User: I have a nanobody design against the transcription antitermination protein NusB.

Target: MTQHEMRTIALQALYLANQSKTTDAEQVYERAKNALNLKSFPDYSKTLLEGILANKENLDSKLTSHLKKGWRLERLASIDRAILELGLYEMQNSKIIEPVAALNEALNLCDEFSSPKSKAFVNGVLANFVDRK

Starting nanobody: QVQLVESGGGLVQAGGSLRLSCAASGSNLSIYNVGWYRQAPGKQRDFLAVIKGIIKIEYADSVKGRFTISRDNAKNTAYLQMNSLKVEDTAVYYCAARLWGDSSKTYWGQGTQVTVSS

Here is the predicted structure of the unmutated complex.
């Protein structure tokens, strides 16, 4: 299983967590396993999800500071919010990929699960973090 | 790699309904974006519907409200429910699957013929 496949699994689990407003990683694992028909949740997917959920307030605060005036994360499509949270987490915490590569992976997730308008938006927000590791 | 086999096509009168099935083997369909396309003689293959992970479902404007795509992960099968069929819906219908993170490779079934008579 590739890093990108594990990233897409973590993204969809995070999407489910955001929909249900839960931060309990184990409940999210079981729900995501069932929804994706997986026998087990991959290790890197677990690392991403746990890290994002444990740091969600900090990630969301940083993202909100780079939204346009009057915008809130809650107004975003749930998938776009999840992509931003995952992308920022990897940009700042990954030992596997560099921040620019993490940004590019977030844009690939937009291509797969979102829209061209959302991709431009996600790029505009996350680009602010490239030099801050 | 995934293999896809469509079924459920046939002859139906205008206004009628058909349900197409896309049975997958060799891989778990739940890690793919799964879609339906169709191709009438002499025309390009047209997008109809796609399930993007557990995130969203999209439809072409021409079939929105009449066609419904679904997936049963336990059966490793995708479906296209087609209602209010029109003569212009006559085509070969194809199931397609694209593995997450591999935009360069789309897997296609062999197609199933749908013929709508007036």

How does it sit on the target?

Expert: The structures and binding effects here all come from computation rather than measurement. Numbering is sequential along each chain, without an antibody scheme.

The binder's Ile54 and Ile55 in CDR2 and Trp100 in CDR3 cover a largely helical patch that includes the target's Gln12, Tyr15, Leu36 and Phe113. CDR1 and framework Asn73 add hydrogen bonds along the target's Ala35 to Asn37.

User: The binder's Gly53 only grazes the target's Gln12 and Phe113. How does Gly53 to Ile look for binding?

Expert: Poor; predicted binding deteriorates. The variant has no reliable pose. A branched side chain may not fit where glycine has only a hydrogen.

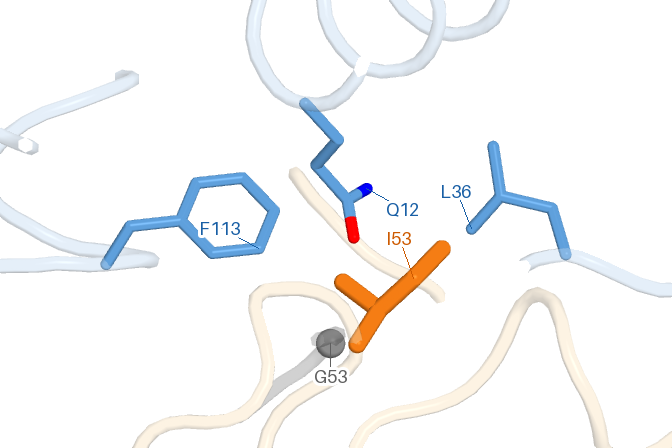
Gly53 to Ile overlaid on the earlier pose, with the old residue gray, the new one orange and the target's Gln12, Leu36 and Phe113 blue. Here and below, any dashes link polar atoms that lie close in one sampled model; a bond that most other predictions lack is treated as absent in the text.

User: Ser30 in CDR1 rests against the target's Leu36 and hydrogen-bonds to its backbone. Should I expect Ser30 to Phe to leave binding intact, or change it?

Expert: Change it, for the worse, according to the prediction. Phenylalanine lacks the hydroxyl for that bond, but the pose is too uncertain to establish the cause.

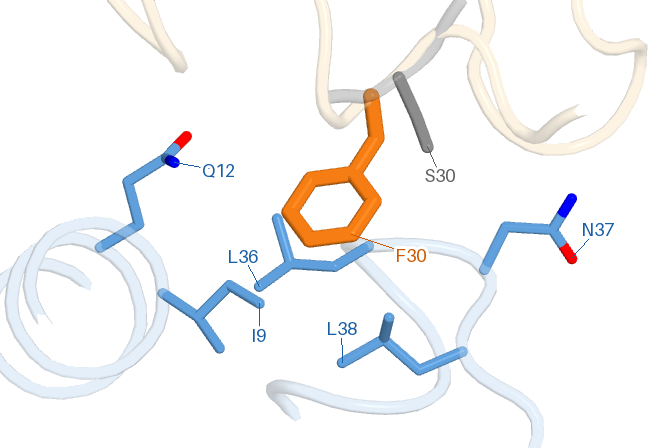
Ser30 to Phe beside the target's Leu36, Asn37 and Leu38.

User: The backbone of Gly101 in CDR3 hydrogen-bonds to the target's Glu112. Is binding diminished in the Gly101 to Thr variant?

Expert: Yes, predicted binding is diminished, and no dependable placement emerges. Threonine may restrict the backbone shape that allows this bond.

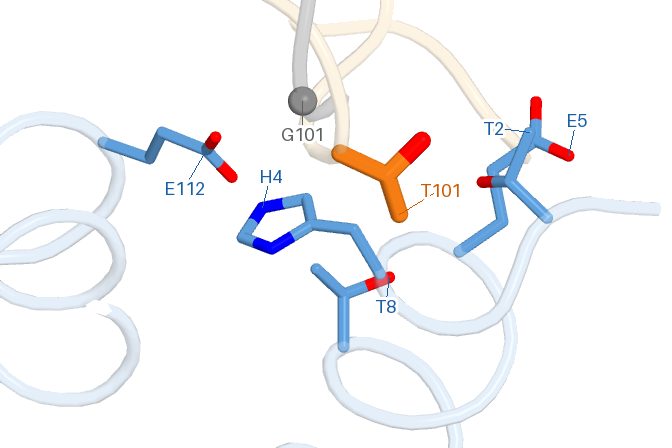
Gly101 to Thr overlaid on the earlier pose, near the target's Thr8 and Glu112.

User: Asn28 in CDR1 hydrogen-bonds to the backbone of the target's Asn37. We are deciding what to keep, so should Asn28 to Asp bind worse than the best design so far?

Expert: Yes, it is predicted to bind worse, so the starting design stays. Its contacts are unresolved. Aspartate adds a charge and removes a hydrogen-bond donor, either of which might matter.

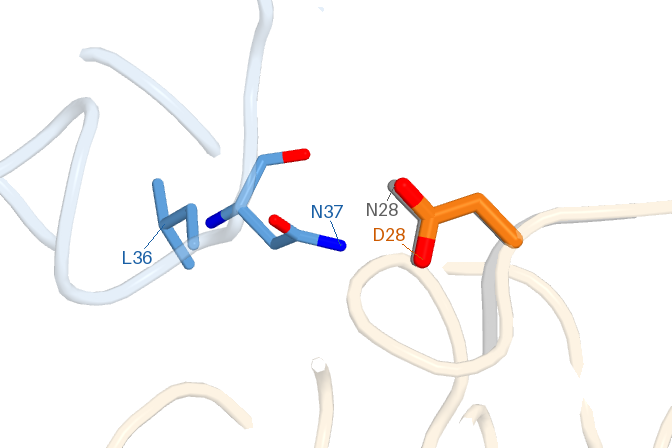
Asn28 to Asp overlaid on the earlier pose, near the target's Leu36 and Asn37.

User: The binder's Ile55 nestles among the target's Gln12, Tyr15, Ile79 and Phe113, while its Gly101 bonds to the target's Glu112. How does Ile55 to Thr with Gly101 to Asn look?

Expert: Poor; modelled binding weakens, with no clear pose. Threonine puts a hydroxyl in a mostly nonpolar site and asparagine may constrain CDR3, but their effects cannot be separated.

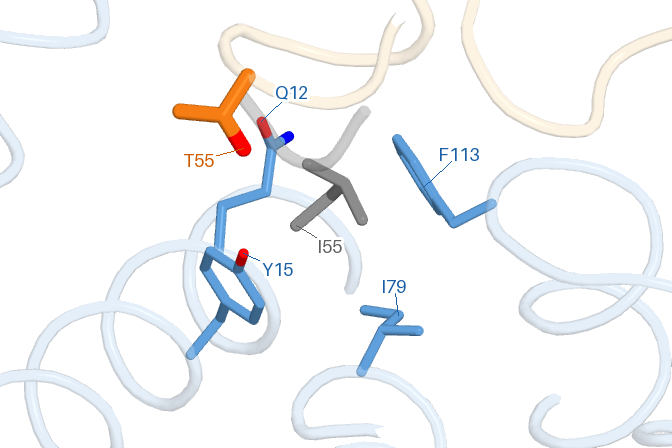
Ile55 to Thr overlaid on the earlier pose, among the target's Gln12, Tyr15, Ile79 and Phe113.

User: The binder's Ile54 lies against the target's Gln12, Leu16 and Ala35, and its backbone bonds to that glutamine. Would Ile54 to Arg leave binding intact, or change it?

Expert: The predicted change is for the worse. The binder cannot be placed with confidence; a long, charged side chain probably suits this partly greasy surface poorly.

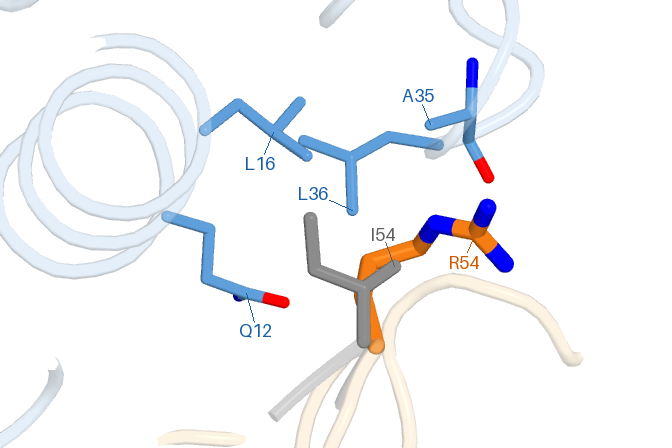
Ile54 to Arg overlaid on the earlier pose, near the target's Gln12, Leu16 and Ala35.

User: Leu99 in CDR3 leans on the target's Glu5. Is binding diminished with Leu99 to Arg?

Expert: No; predicted binding is enhanced, making this the best design so far. Arg99 forms a salt bridge with Glu5, whose charge leucine could not complement. The binder's Ile54 also gains contact with the target's Leu36. These gains apparently outweigh the binder's lost packing at Ser30 and lost hydrogen bonds from the Asn28 and Asn73 side chains.

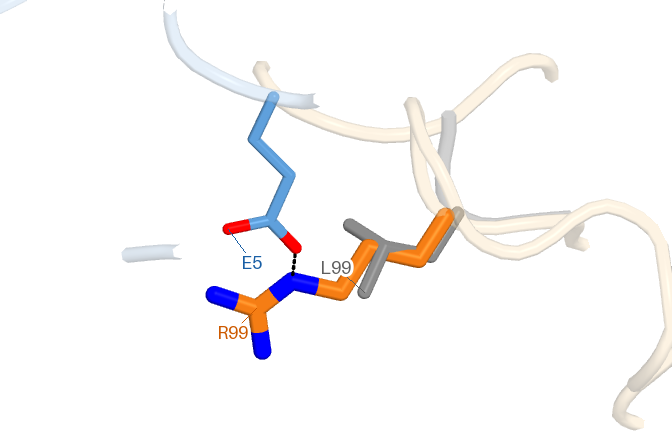
Leu99 to Arg beside the target's Glu5.

User: With Arg99 carried forward, the binder's Gly53 still brushes the target's Gln12 and Phe113. Should Gly53 to Leu bind worse than this design?

Expert: Yes, far worse in the prediction, and without a trustworthy pose. Leucine branches farther from the backbone than isoleucine, so the difficulty may be having a side chain at all.

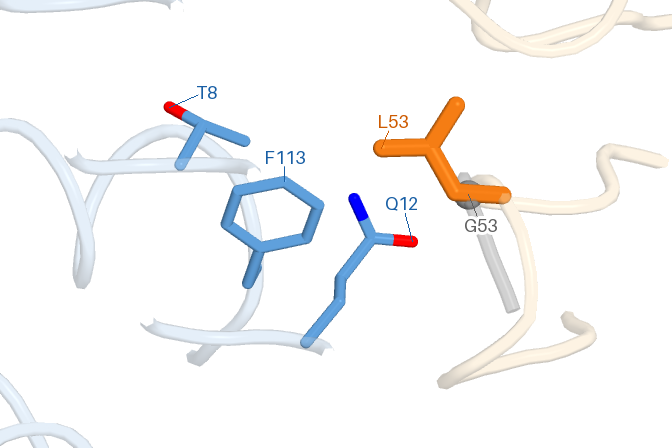
Gly53 to Leu near the target's Thr8, Gln12 and Phe113.

User: How does Gly53 to Asp look at that same lightly touching position?

Expert: Very poor; computed binding deteriorates sharply, and the placement is uncertain. A charged residue suffers as the hydrophobic ones do, which suggests a limit on space or backbone shape.

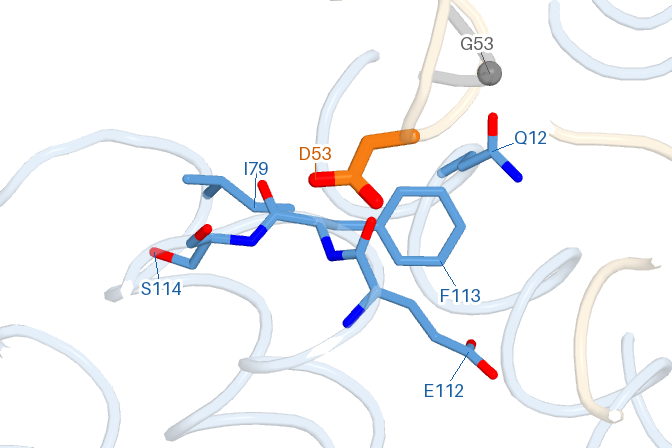
Gly53 to Asp overlaid on the earlier pose, near the target's Gln12, Glu112 and Phe113.

User: The binder's Lys56 skims the target's Phe113 and Ser114. Would Lys56 to Leu, together with Gly53 to Thr beside the target's Gln12, leave binding intact?

Expert: No, binding is expected to be much worse, with no settled pose. Losing the glycine could be enough, so this trial says little about Leu56 alone.

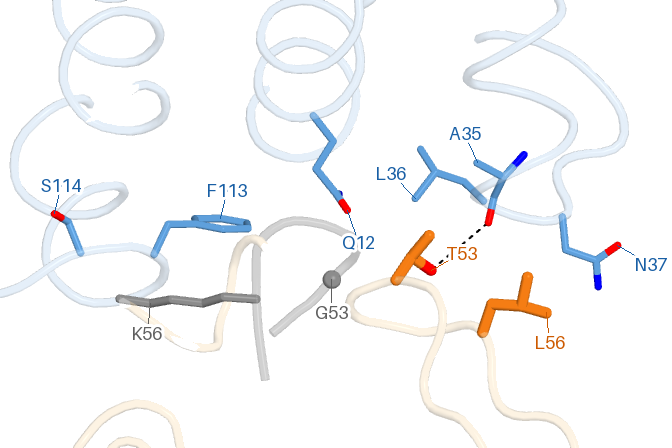
Gly53 to Thr and Lys56 to Leu, with the target's Gln12, Phe113 and Ser114.

User: The binder's Ser30 now only grazes the target's Leu36 and Asn37. Is binding diminished with Ser30 to Tyr?

Expert: No, predicted binding is about the same, and the mutation is not kept. Tyr30 lies against the target's Leu38 without evident benefit. A ring can therefore fit here; the contrast with phenylalanine might reflect tyrosine's hydroxyl, or serine having fewer contacts to lose in this design.

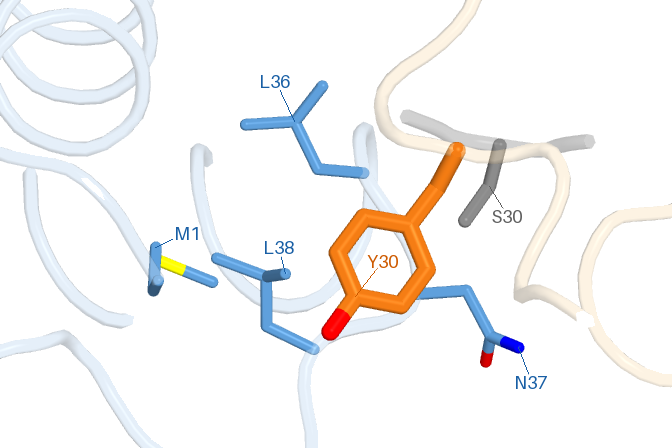
Ser30 to Tyr beside the target's Leu36, Asn37 and Leu38.

User: The binder's Ile31 brushes the target's Leu38, and its Trp100 presses against the target's Thr8, Gln12, Leu36 and Phe113. Should Ile31 to Leu with Trp100 to Ile bind worse than the best design so far?

Expert: No, it is predicted to bind better, and both mutations are kept. Ile100 retains contact with the target's Thr8 and Phe113, while Leu31 only just reaches the target's Ile9 and Leu38.

Elsewhere in the binder, Asn28 regains its hydrogen bond, Ser30 packs again, and Lys56 bonds to the backbone of the target's Ser114. Asn33 loses its bond to the target's Glu112, and Ile54 its contact with the target's Ala35. A smaller residue at 100 may let the loops settle differently, but neither mutation can be credited alone.

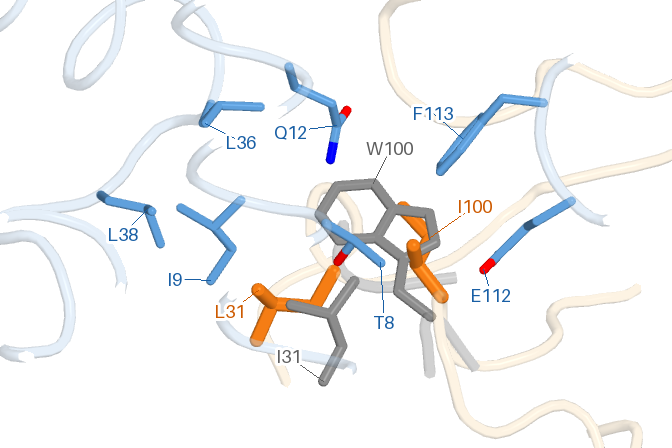
Trp100 to Ile and Ile31 to Leu, with the target's Thr8, Ile9, Leu38 and Phe113.

User: The binder's Ile55 keeps its packing partners and now has a backbone hydrogen bond to the target's Tyr15. Its Ile100 touches the target's Thr8 and Phe113. How does Ile55 to Leu with Ile100 to Leu look?

Expert: Very poor; predicted binding falls steeply. Leu55 packs against the same residues but lacks the backbone bond, and Leu100 keeps only the target's Phe113. The binder's Asn33 gains a bond to the target's Glu112. Side-chain shape seems important at one or both positions, though these modest contact changes do not fully explain so large a drop.

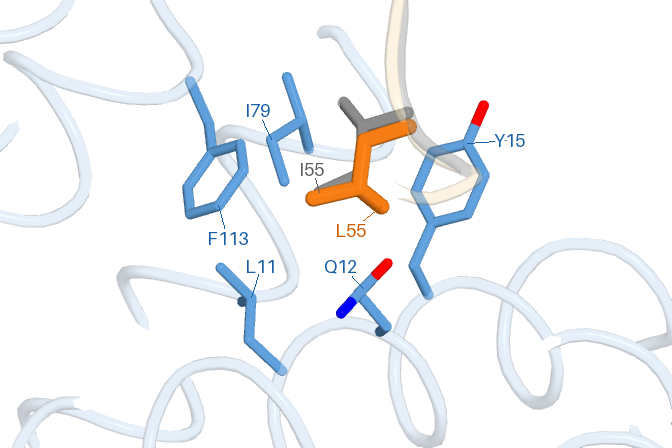
Ile55 to Leu among the target's Gln12, Tyr15, Ile79 and Phe113.

User: The binder's Gly53 remains just within reach of the target's Gln12 and Phe113. Should I expect Gly53 to Tyr to leave binding intact, or change it?

Expert: Change it, greatly for the worse, in the model. No convincing pose emerges, consistent with a position that has little room or needs glycine's flexibility.

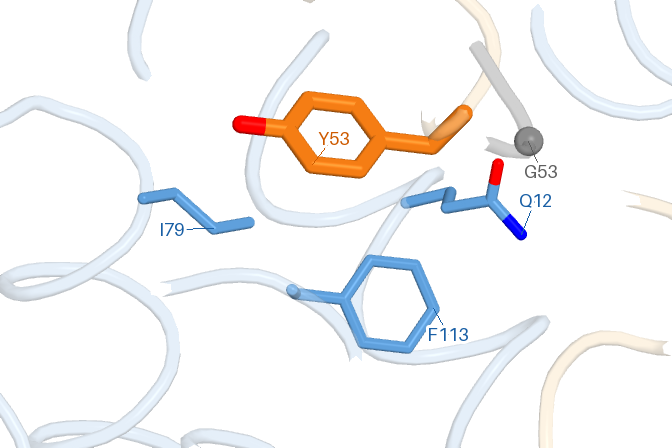
Gly53 to Tyr near the target's Gln12, Ile79 and Phe113.

User: The binder's Gly101 still makes its backbone bond to the target's Glu112. Is binding diminished with Gly101 to Leu?

Expert: Yes, predicted binding is greatly diminished, and the contacts cannot be assigned reliably. Like threonine, leucine may crowd the target or distort the loop.

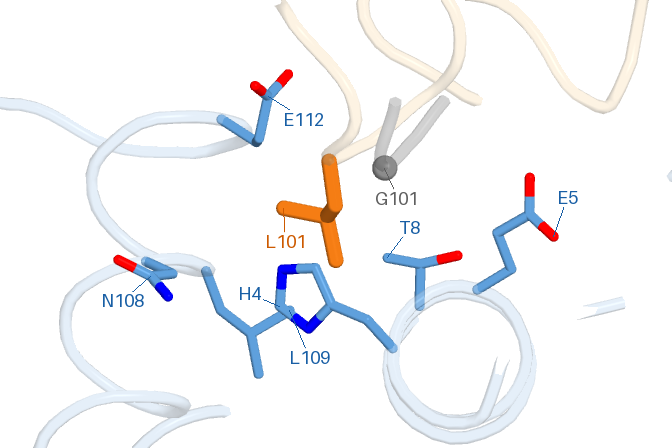
Gly101 to Leu near the target's His4, Thr8 and Glu112.

User: The binder's Arg99 has its salt bridge with the target's Glu5. Should Arg99 to Asn bind worse than the best design so far?

Expert: Yes, it is expected to bind far worse. Short, neutral Asn99 hardly reaches Glu5. The binder's Asp102 no longer sits close to that like-charged glutamate, but any relief apparently cannot replace the salt bridge.

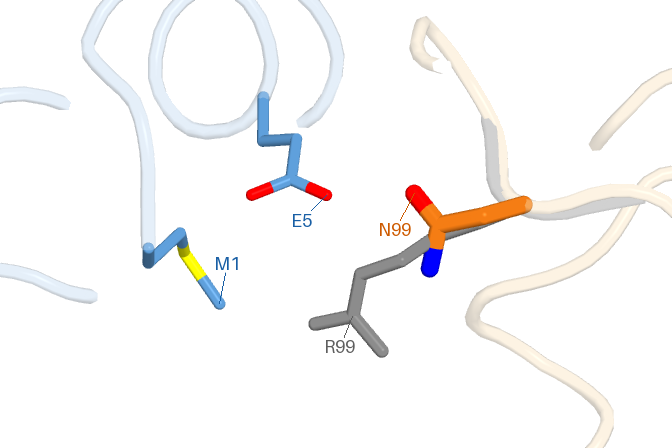
Arg99 to Asn beside the target's Met1 and Glu5.

User: The binder's Asn33 lightly touches the target's Glu112, and its Ile55 sits among the target's Gln12, Tyr15, Ile79 and Phe113. How does Asn33 to Gly with Ile55 to Thr look?

Expert: Very poor; computed binding deteriorates markedly, leaving the pose in doubt. Both variants containing Thr55 do worse, which hints at lost hydrophobic packing, but neither isolates it. Gly33 might also loosen CDR1.

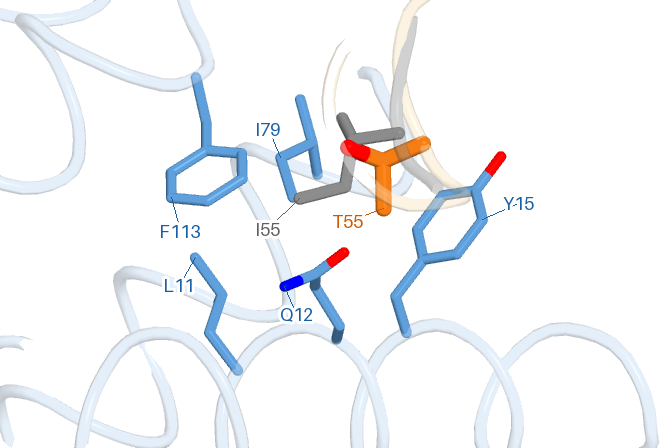
Ile55 to Thr among the target's Gln12, Tyr15, Ile79 and Phe113.

User: Lys52 in CDR2 makes only glancing contact with the target's Glu112 and Phe113. Would Lys52 to Tyr leave binding intact, or change it?

Expert: Change it, for the better, by prediction, and the mutation is kept. Tyr52 rests against the target's Phe113, where an aromatic ring probably offers a better surface than flexible lysine. The binder's Asn33 and Lys56 gain hydrogen bonds to the target's Glu112, the latter to its backbone. The binder's Asp102 also no longer lies close to the target's Glu5, which may ease repulsion.

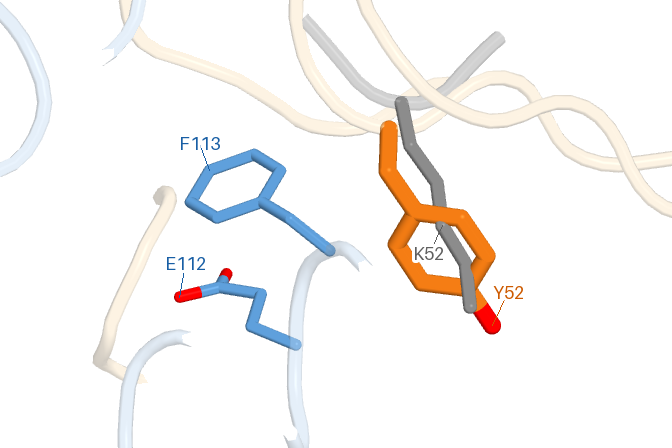
Lys52 to Tyr beside the target's Glu112 and Phe113.

User: Which design is best overall?

Expert: The one carrying Ile31 to Leu, Lys52 to Tyr, Leu99 to Arg and Trp100 to Ile. It is predicted to bind far better than the starting design, with a confidently modelled interface.

Final nanobody: QVQLVESGGGLVQAGGSLRLSCAASGSNLSLYNVGWYRQAPGKQRDFLAVIYGIIKIEYADSVKGRFTISRDNAKNTAYLQMNSLKVEDTAVYYCAARRIGDSSKTYWGQGTQVTVSS

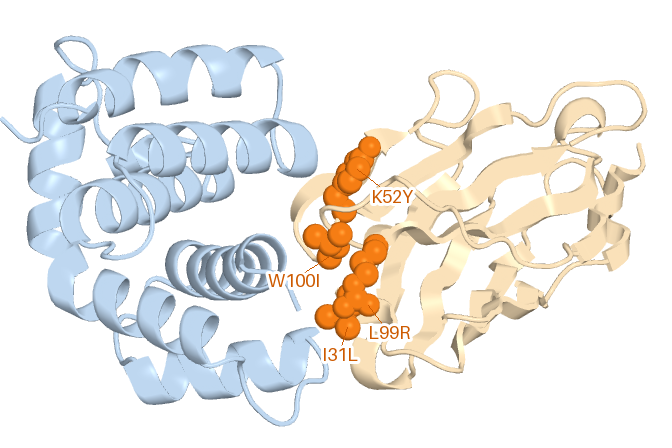
The whole final complex, with the target pale blue, the binder pale orange and the side chains that differ from the start as orange spheres.

User: What does this target want from a binder?

Expert: The predictions favor a closely fitted hydrophobic center. The binder's Ile54 covers the target's Gln12, Leu16 and Leu36, and its Ile55 meets the target's Gln12, Tyr15, Ile79 and Phe113. That phenylalanine is also flanked by the binder's aromatic Tyr52 and compact Ile100, although Ile100's benefit is seen only together with Leu31.

Around that center, they favor a long, positive side chain at binder position 99 to pair with the target's Glu5. Polar binder residues supply hydrogen bonds: Asn28, Ser30 and Asn73 to the target's Ala35 to Asn37 stretch, and Asn33 and Lys56 around the target's Glu112.

They also favor keeping glycine at binder positions 53 and 101, since light contact need not mean spare room. They argue against arginine at 54, aspartate at 28 and a short, neutral residue at 99. Aromatic rings at 30 bring no predicted gain. On the evidence of paired mutations only, they also disfavor threonine at 55 and exchanging the isoleucines at 55 and 100 for leucine.